# Nanobody variants against a phage protein

Target, a phage protein: MRQLNDNKVFKDDNEFWKEVYYYMEEHNCYKDEAVKAVEEQFNNKNEKRVKIIEAVKEKLICAGIPEKDSLKFAETAPFVNSLTGASVERMVRSFIDLFKKGERAKQ

Starting nanobody, numbered sequentially along the chain: DVQLVESGGGLVQPGGSLRLSCAASGFPFFAFYLGWFRQAPGKEREFIGAIELMYGTKYYAVSEKGRFTISRDNSKNTLYLQMNSLRPEDTAVYYCAAKFIFFGPRNEGDYDYWGQGTLVTVSS

Folding the sequences together gives this model.
């Protein structure tokens, strides 16, 4: 049983082995080769996720958004990137706009 | 994996009240709108209102003043639509929808996720 990464790129062990099974059938390869390939894909996705989170967080903090809000926005960013294809810059602009709207509503 | 499931529709007499629920799952809360739309037979789908899920800001259609209230259960990702003083013209299928905060919440074409709808019939 392969241990899933704590960043949760896969929802559970069943999802990991489903990907291994599909890889084996698609490439007509043994389980060991498929496990290695799927693990590499998982690690690459995780690295991209972390890079997006850190980039968005850094840019929001630099723009003066409180760290608490910046973290919440940054944690959303990989999902939005996957959903919409939106760049870090576009997402950051939208998060800043939302924060500013929230500040104006307080006044 | 995103799911939006409306419930609470049904038959109600004019002047009555009804509360619709939308159970949302499979997406992060922050930086999304969760909205209500409706479609009466033979008409285009119409924006009712939305809530933005980071700060709780609510938006209502200009025509929907005072009769409908949007609220949210903080613990369950559930959006509510409280409808009071119902009229026969409120008869429609009511939809829950979700979108990322790009652009405003009012344009139905910008919504990525939709529920299957719940029918509300106001019979006079």
């Amino acid at each position: 049983m392969r241990q899933l990464n704590d960043n949760k790129v896969f929802k559970d062990d069943n999802e990991f082995w489903k990907e291994v099974y599909y890889y084996m059938e698609e490439h007509n390869c043994y389980k060991d080769e498929a496990v290695k390939a799927v693990e590499e894909q998982f690690n690459n996705k995780n690295e991209k996720r972390v890079k997006i989170i850190e980039a968005v967080k850094e840019k929001l903090i630099c723009a003066g958004i409180p760290e608490k809000d910046s973290l919440k926005f940054a944690e959303t960013a990989p999902f939005v990137n996957s959903l919409t294809g939106a760049s870090v810059e576009r997402m950051v602009r939208s998060f800043i706009d939302l924060f500013k709207k929230g500040e104006r509503a307080k006044q | 994996d995103v799911q939006l499931v409306e419930s609470g529709g049904g038959l109600v007499q004019p002047g009555g009240s009804l509360r619709l629920s939308c159970a949302a799952s499979g997406f992060p809360f922050f930086a999304f709108y969760l909205g209500w739309f409706r479609q009466a037979p033979g008409k285009e789908r119409e924006f009712i209102g939305a809530i933005e899920l980071m700060y709780g800001t609510k938006y209502y259609a200009v025509s929907e003043k005072g009769r409908f209230t949007i609220s949210r259960d903080n613990s369950k990702n559930t959006l509510y639509l409280q409808m009071n003083s119902l009229r026969p013209e409120d008869t429609a299928v009511y939809y829950c929808a979700a979108k990322f905060i790009f652009f405003g919440p009012r344009n139905e074409g910008d919504y990525d996720y939709w529920g299957q709808g719940t029918l509300v019939t106001v019979s006079s």

Every structure and every effect on binding described here comes from computation rather than experiment.

## 1. Positions 30, 32, 54 and 101

With the binder edits Phe30 to Pro, Phe32 to Pro, Met54 to Tyr and Ile101 to Ser, predicted affinity decreases. In the starting design, Phe32 covers the target's Phe79, Val80 and Leu83, Phe30 and Met54 meet its Lys72, and Ile101 rests on its Ser94 and Leu98. The variant has no reliable pose. Lost hydrophobic surface and prolines in CDR1 are both plausible causes.

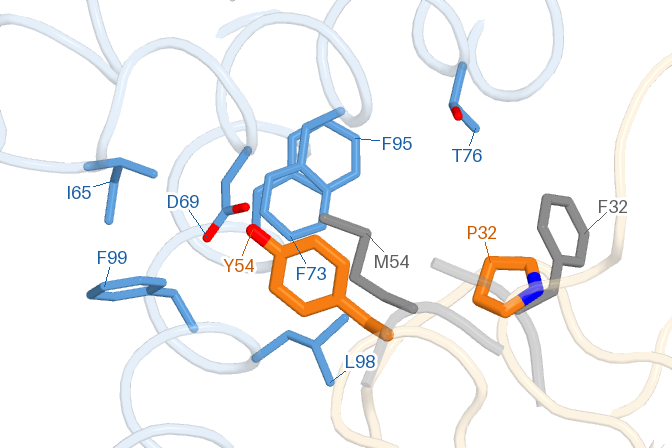
Met54 to Tyr and Phe32 to Pro overlaid on the starting pose, with old side chains gray, new ones orange, and target residues including Phe73 and Thr76 blue. Here and below, any dashes link polar atoms that lie close in one sampled model; the text goes by what most predictions agree on, which may be fewer bonds.

## 2. Position 102

Changing Phe102 to Asp in the starting design increases predicted affinity. The CDR3 phenylalanine lies against the target's Thr84, Ala86, Arg90 and Ser94. Aspartate trades that packing for a salt bridge to Arg90, suggesting that this fairly polar patch prefers a complementary charge to a ring. Elsewhere, binder Ala31 shifts from target Phe73 to Thr76, and binder Phe100 gains target Met91. This variant becomes the working design.

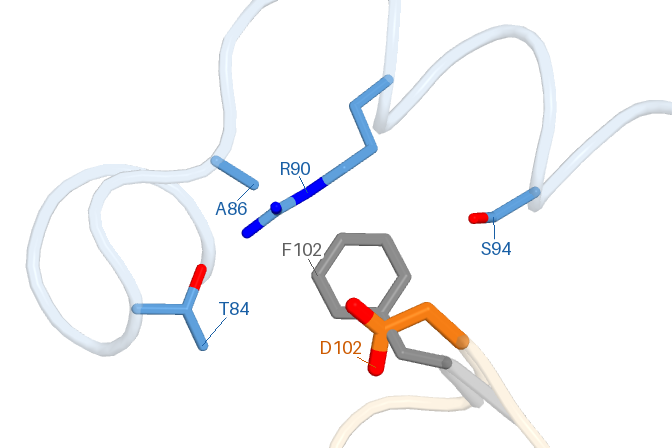
Phe102 to Asp beside target Thr84, Ala86, Arg90 and Ser94.

## 3. Positions 52, 55, 102 and 113

Glu52 to Arg, Tyr55 to Val, Asp102 to Lys and Tyr113 to Glu together send computed binding sharply down. No dependable pose emerges. Lysine would face target Arg90 with a like charge, and valine cannot make Tyr55's hydrogen bond to target Asp69, but the effects cannot be separated.

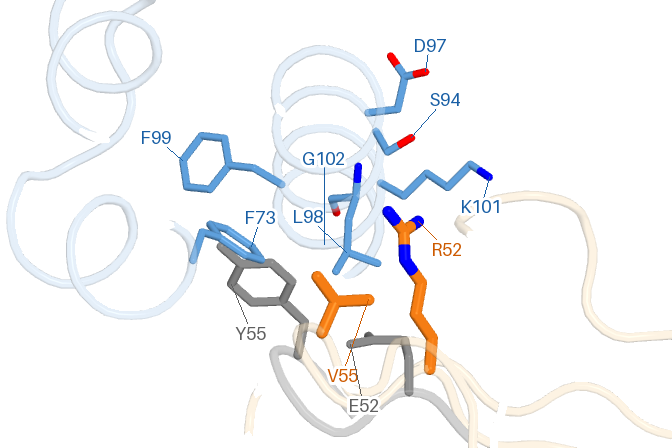
Tyr55 to Val and Glu52 to Arg overlaid on the earlier pose, near target Leu98, Phe99 and Lys101.

## 4. Positions 28, 55, 102 and 113

For Pro28 to Thr, Tyr55 to Gln, Asp102 to Val and Tyr113 to Phe, the predicted effect is strongly negative. The binder's placement becomes uncertain. Valine cannot form the salt bridge, and glutamine lacks the ring that Tyr55 lays against target Phe73, Leu98 and Phe99. Either loss could contribute.

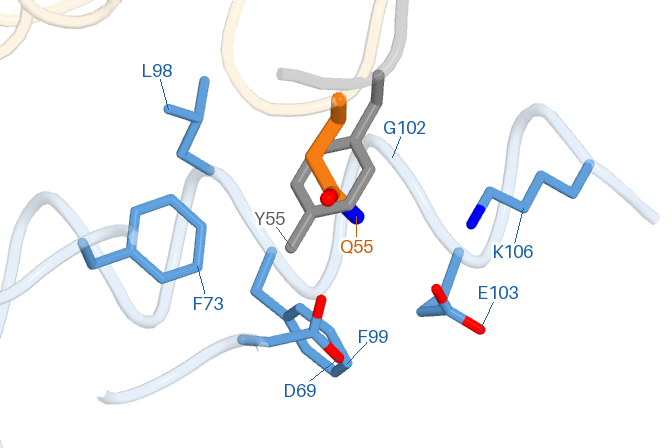
Tyr55 to Gln among target Asp69, Phe73, Leu98 and Phe99.

## 5. Position 28

With Pro28 to Val alone, predicted affinity decreases steeply. This CDR1 proline sits against target Thr76 and Phe79, and the variant cannot be placed with confidence. Valine is similarly small and nonpolar, so proline's ring shape or its restraint on the backbone is probably what matters.

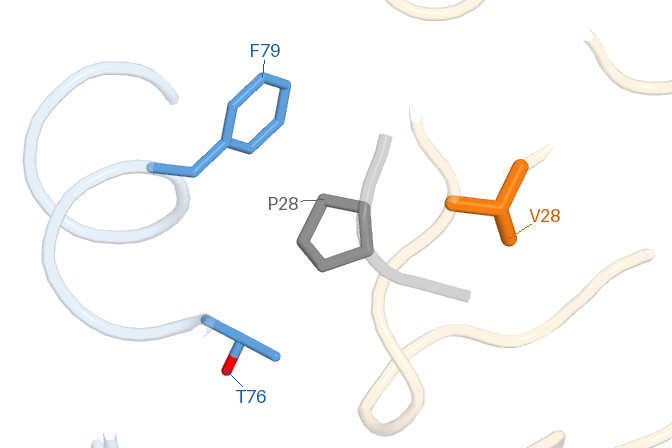
Pro28 to Val overlaid on the earlier pose, beside target Thr76 and Phe79.

## 6. Positions 54, 99, 100 and 105

This variant combines Met54 to Phe, Lys99 to Leu, Phe100 to Val and Pro105 to Val, and computed binding goes down. Phe54 keeps methionine's contacts with target Asp69, Lys72 and Phe73 and adds Phe95 and Leu98. Val100 still meets target Val80, but exchanges Met91, Ser94 and Phe95 for Leu83 and Thr84, while binder Phe32 loses Val80. Binder positions 99 and 105 make no steady contact before or after. Losing the ring at 100 may outweigh any gain at 54, though neither edit is isolated.

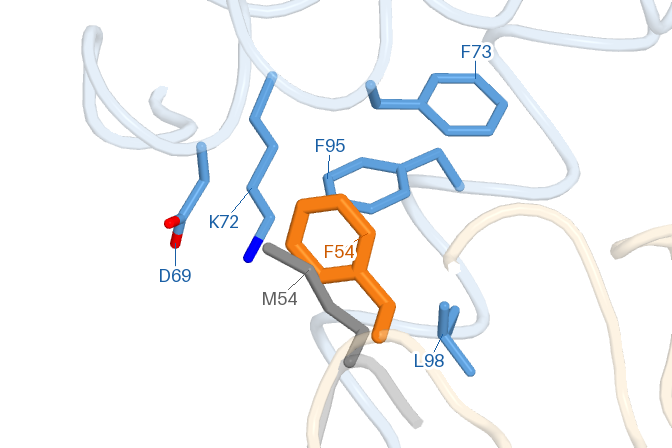
Met54 to Phe among target Asp69, Lys72, Phe73, Phe95 and Leu98.

## 7. Position 26

Gly26 to Leu has a large negative predicted effect. The glycine only grazes target Phe79, and the variant has no trustworthy pose, so contacts explain little. The start of CDR1 may need a backbone conformation that glycine adopts more easily.

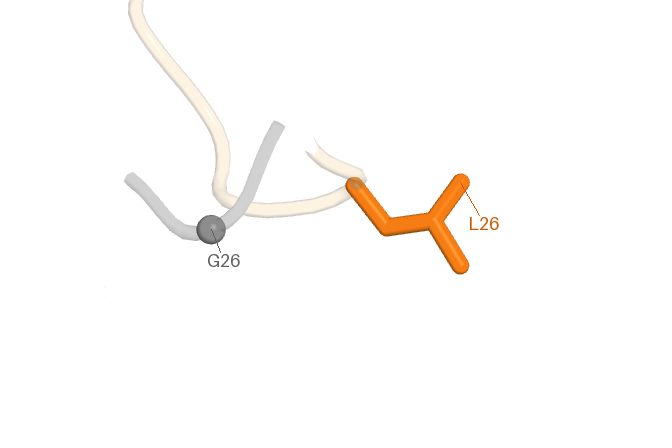
Gly26 to Leu overlaid on the earlier pose, with no target residue close enough to draw.

## 8. Positions 52, 54, 101 and 109

After Glu52 to Arg, Met54 to Tyr, Ile101 to Ser and Gly109 to Asp, predicted affinity decreases greatly. In the working design, Glu52 and Ile101 both lean on target Leu98, while binder Gly109 has no steady partner. The new contacts are uncertain, but serine would remove nonpolar packing, and arginine would bring positive charge near target Lys101.

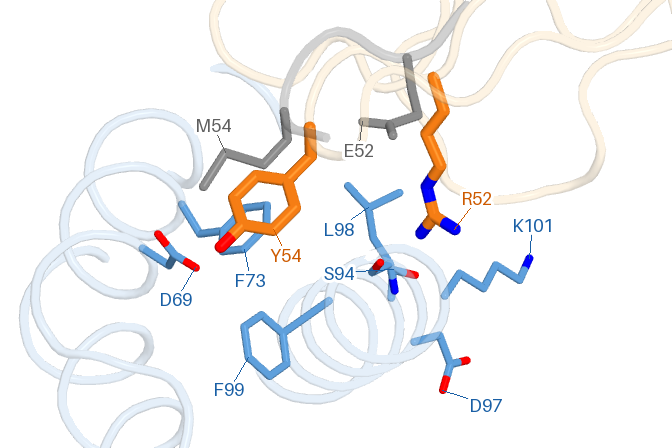
Met54 to Tyr and Glu52 to Arg overlaid on the earlier pose, near target Phe73, Leu98 and Lys101.

## 9. Positions 52, 55, 59 and 100

The edits are Glu52 to Asp, Tyr55 to Arg, Tyr59 to Phe and Phe100 to Tyr, and computed binding falls a long way. No convincing pose results. Binder Tyr59 only brushes target Lys101, so suspicion falls more on the closely packed positions. Arg55 would put a charge against target Leu98 and Phe99, and Tyr100 a hydroxyl among target Val80, Met91 and Phe95.

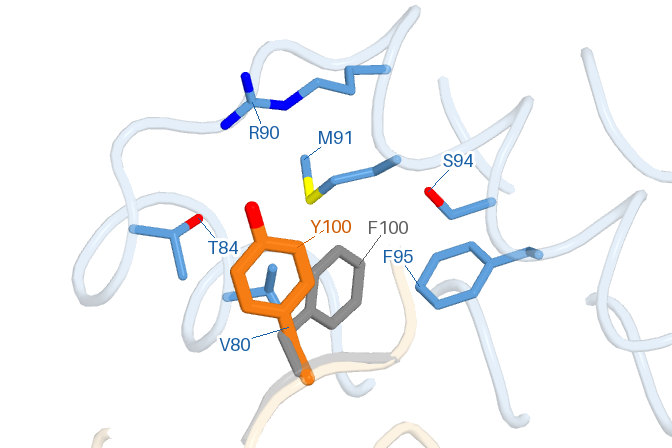
Phe100 to Tyr overlaid on the earlier pose, among target Val80, Met91 and Phe95.

## 10. Position 27

With Phe27 to Ile, predicted affinity decreases. The binder's ring lies against target Phe79, and the variant's pose is unreliable. Isoleucine is still hydrophobic, which suggests that this contact benefits from a flat aromatic partner.

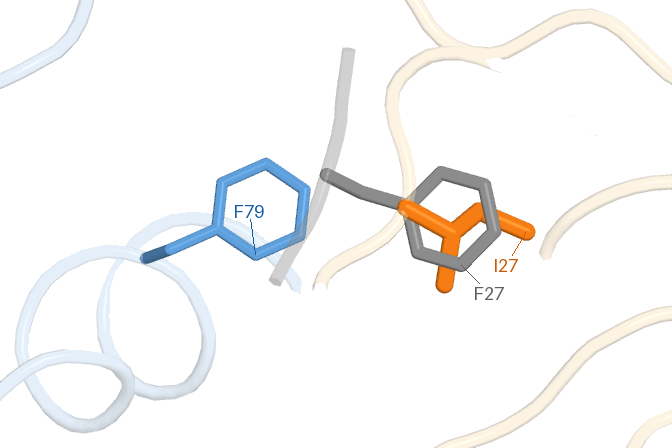
Phe27 to Ile beside target Phe79.

## 11. Positions 30, 52, 101 and 102

Combining Phe30 to Pro, Glu52 to Arg, Ile101 to Asn and Asp102 to Phe gives a strongly negative predicted effect. The complex is too uncertain to read. Restoring Phe102 undoes the favorable edit of variant 2, and Asn101 would set a polar amide against target Phe95 and Leu98. The other edits may add to the cost.

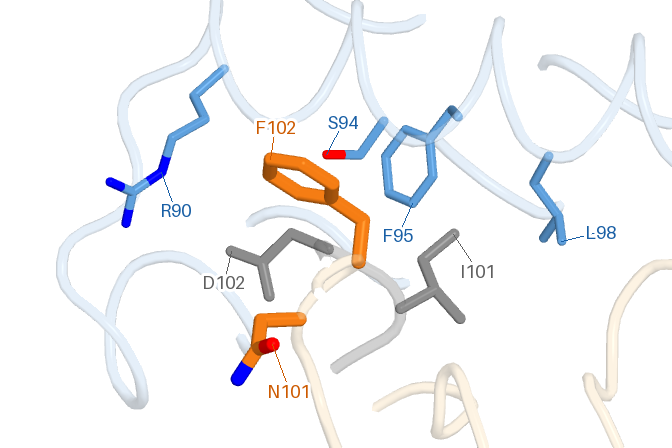
Asp102 to Phe and Ile101 to Asn overlaid on the earlier pose, near target Arg90, Phe95 and Leu98.

## 12. Position 55

Tyr55 to Asp drives computed binding far down. This CDR2 tyrosine hydrogen-bonds to target Asp69 and nestles against Phe73, Leu98, Phe99 and Gly102. The variant has no settled pose, but aspartate would probably fail at both jobs, being too short to cover the hydrophobic patch and repelled by Asp69.

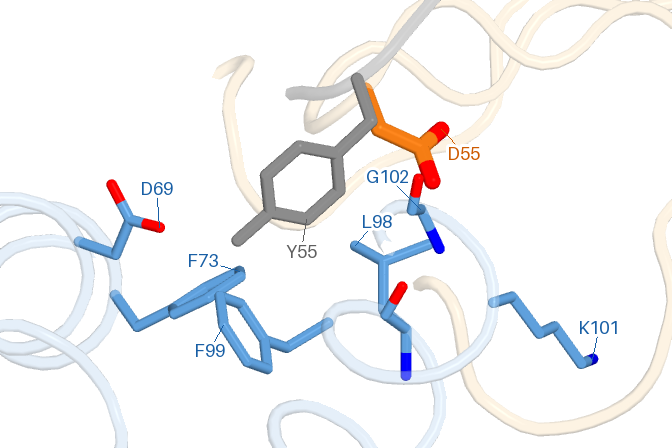
Tyr55 to Asp overlaid on the earlier pose, among target Asp69, Phe73, Leu98 and Phe99.

## 13. Position 32

For Phe32 to Ile, the predicted effect is large and negative. Phenylalanine spans target Phe79, Val80 and Leu83, a nonpolar stretch of helix. The variant cannot be positioned reliably, but a shorter, branched side chain probably cannot cover the same surface.

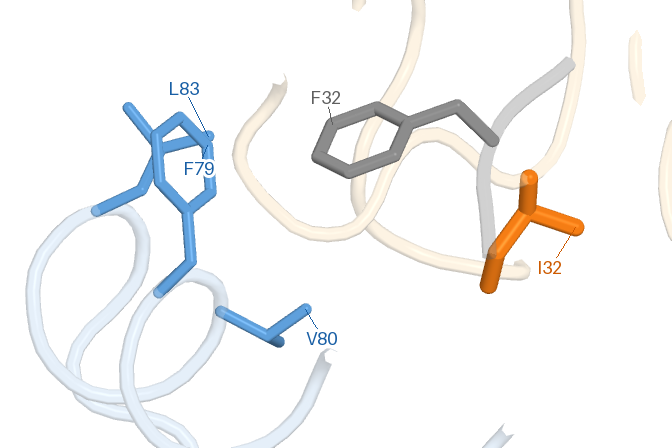
Phe32 to Ile overlaid on the earlier pose, against target Phe79, Val80 and Leu83.

## 14. Tyrosine at position 101

Ile101 to Tyr sharply decreases predicted affinity. Isoleucine fits against target Ser94, Phe95 and Leu98. With no clear pose for the variant, the likeliest reading is that tyrosine is too long for this space.

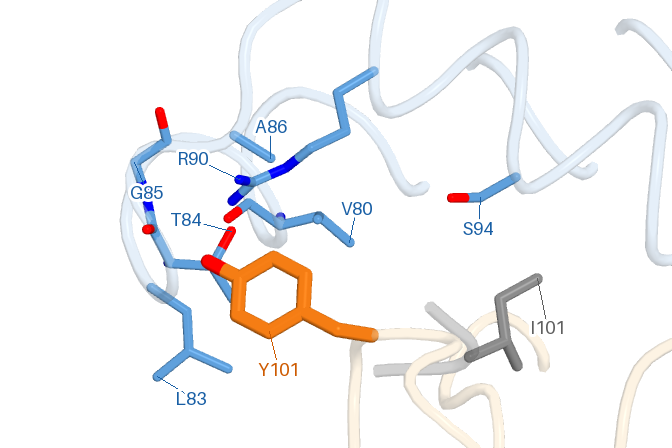
Ile101 to Tyr overlaid on the earlier pose, near target Val80, Thr84, Arg90 and Ser94.

## 15. Valine at position 101

Ile101 to Val leaves computed binding essentially unchanged. Valine, one carbon smaller, loses target Ser94 but retains Phe95 and Leu98, so those hydrophobic contacts appear to be the important ones. The working design keeps isoleucine.

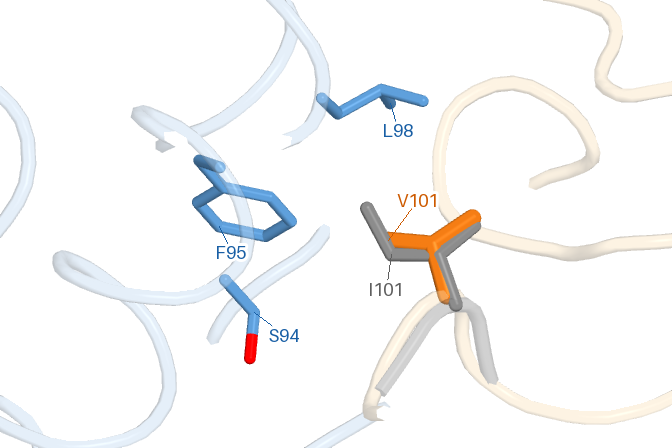
Ile101 to Val against target Ser94, Phe95 and Leu98.

## 16. Serine at position 101

With Ile101 to Ser, computed binding goes down steeply. The pose is unresolved, but small, polar serine has little to offer target Phe95 and Leu98. Taken with tyrosine and valine, this points to a need for a medium-sized aliphatic side chain.

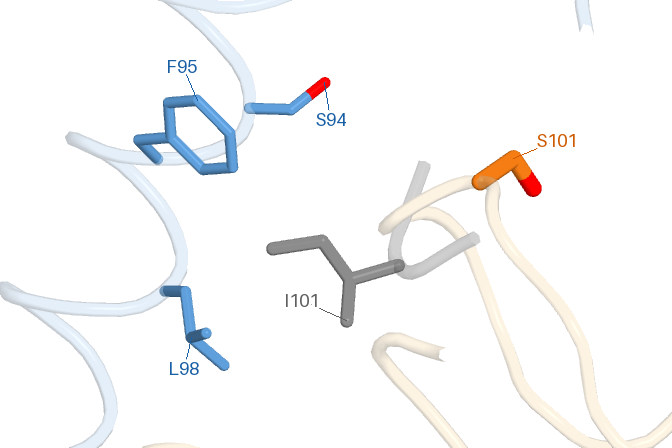
Ile101 to Ser overlaid on the earlier pose, beside target Ser94, Phe95 and Leu98.

## 17. Positions 34, 54, 103 and 112

With Leu34 to Met, Met54 to Phe, Phe103 to Gly and Asp112 to His, predicted affinity increases greatly. Phe54 keeps target Asp69, Lys72 and Phe73 and reaches Phe95. His112 settles against target Leu83, which aspartate only skims. Binder positions 34 and 103 have no steady target contact in either form.

Other binder residues rearrange: Tyr55 trades target Phe73 for Phe95, Phe100 does the reverse, Ala31 regains target Phe73, and Phe32 loses target Val80. A fuller aromatic cluster and a better partner for Leu83 could explain the gain. No single edit can take the credit, however, and Phe54 also appears in the unfavorable variant 6. All four edits enter the working design.

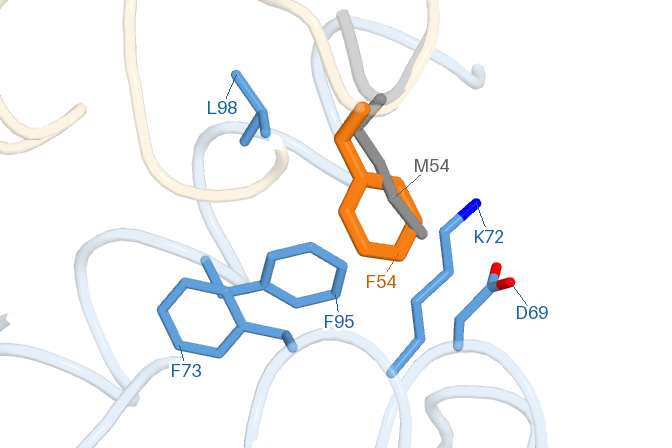
Met54 to Phe beside target Asp69, Lys72, Phe73, Phe95 and Leu98.

## 18. Positions 31, 101, 102 and 108

Ala31 to Ser, Ile101 to Asp, Asp102 to Phe and Glu108 to Asp have a strongly negative predicted effect. Ser31 gains a hydrogen bond to target Thr76 but loses Phe73. Asp101 gives up isoleucine's hold on target Phe73, Ser94, Phe95 and Leu98. Phe102 lies on target Ser94 and Leu98, and the Arg90 salt bridge is gone. Binder position 108 still makes no steady contact, while binder Phe100 slips from target Phe73 and Val80 onto Leu83, which binder Phe32 loses. The CDR3 losses probably outweigh the new hydrogen bond.

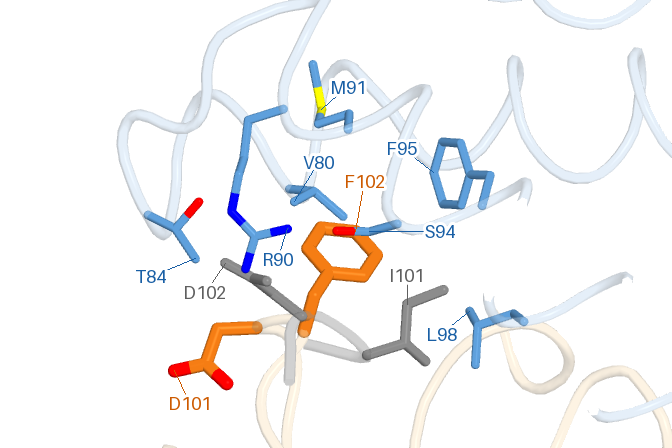
Asp102 to Phe and Ile101 to Asp near target Arg90, Ser94, Phe95 and Leu98.

## What this target wants from a binder

The best design is variant 17, carrying Leu34 to Met, Met54 to Phe, Phe102 to Asp, Phe103 to Gly and Asp112 to His. Its computed binding is far better than the starting design's, and its interface is predicted with moderate confidence.

Final sequence: DVQLVESGGGLVQPGGSLRLSCAASGFPFFAFYMGWFRQAPGKEREFIGAIELFYGTKYYAVSEKGRFTISRDNSKNTLYLQMNSLRPEDTAVYYCAAKFIDGGPRNEGDYHYWGQGTLVTVSS

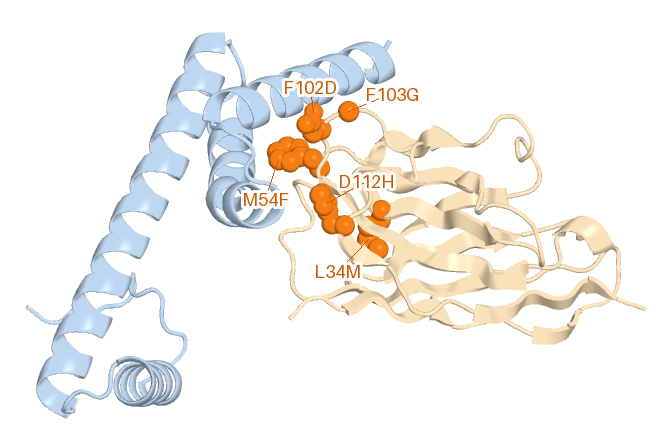
The final complex, with the target pale blue, the binder pale orange, and side chains that differ from the start as orange spheres.

The predictions favor closely fitted hydrophobic cover for the target's helices. Around target Thr76, Phe79 and Leu83, they prefer binder rings at 27 and 32, with proline at 28 and glycine at 26. Around target Phe73, Phe95 and Leu98, they prefer isoleucine or valine at 101 and tyrosine at 55, which also hydrogen-bonds to target Asp69. At 102 they favor aspartate, paired with target Arg90. Binder Phe54, Phe100 and His112 also pack in the best design, although none is tested alone.

The same predictions argue against swapping the CDR1 aromatics for isoleucine, disturbing Gly26 or Pro28, placing an acid at 55, or making position 101 polar or bulky. Hydrophobicity alone appears insufficient, since several swaps between nonpolar side chains lower predicted affinity.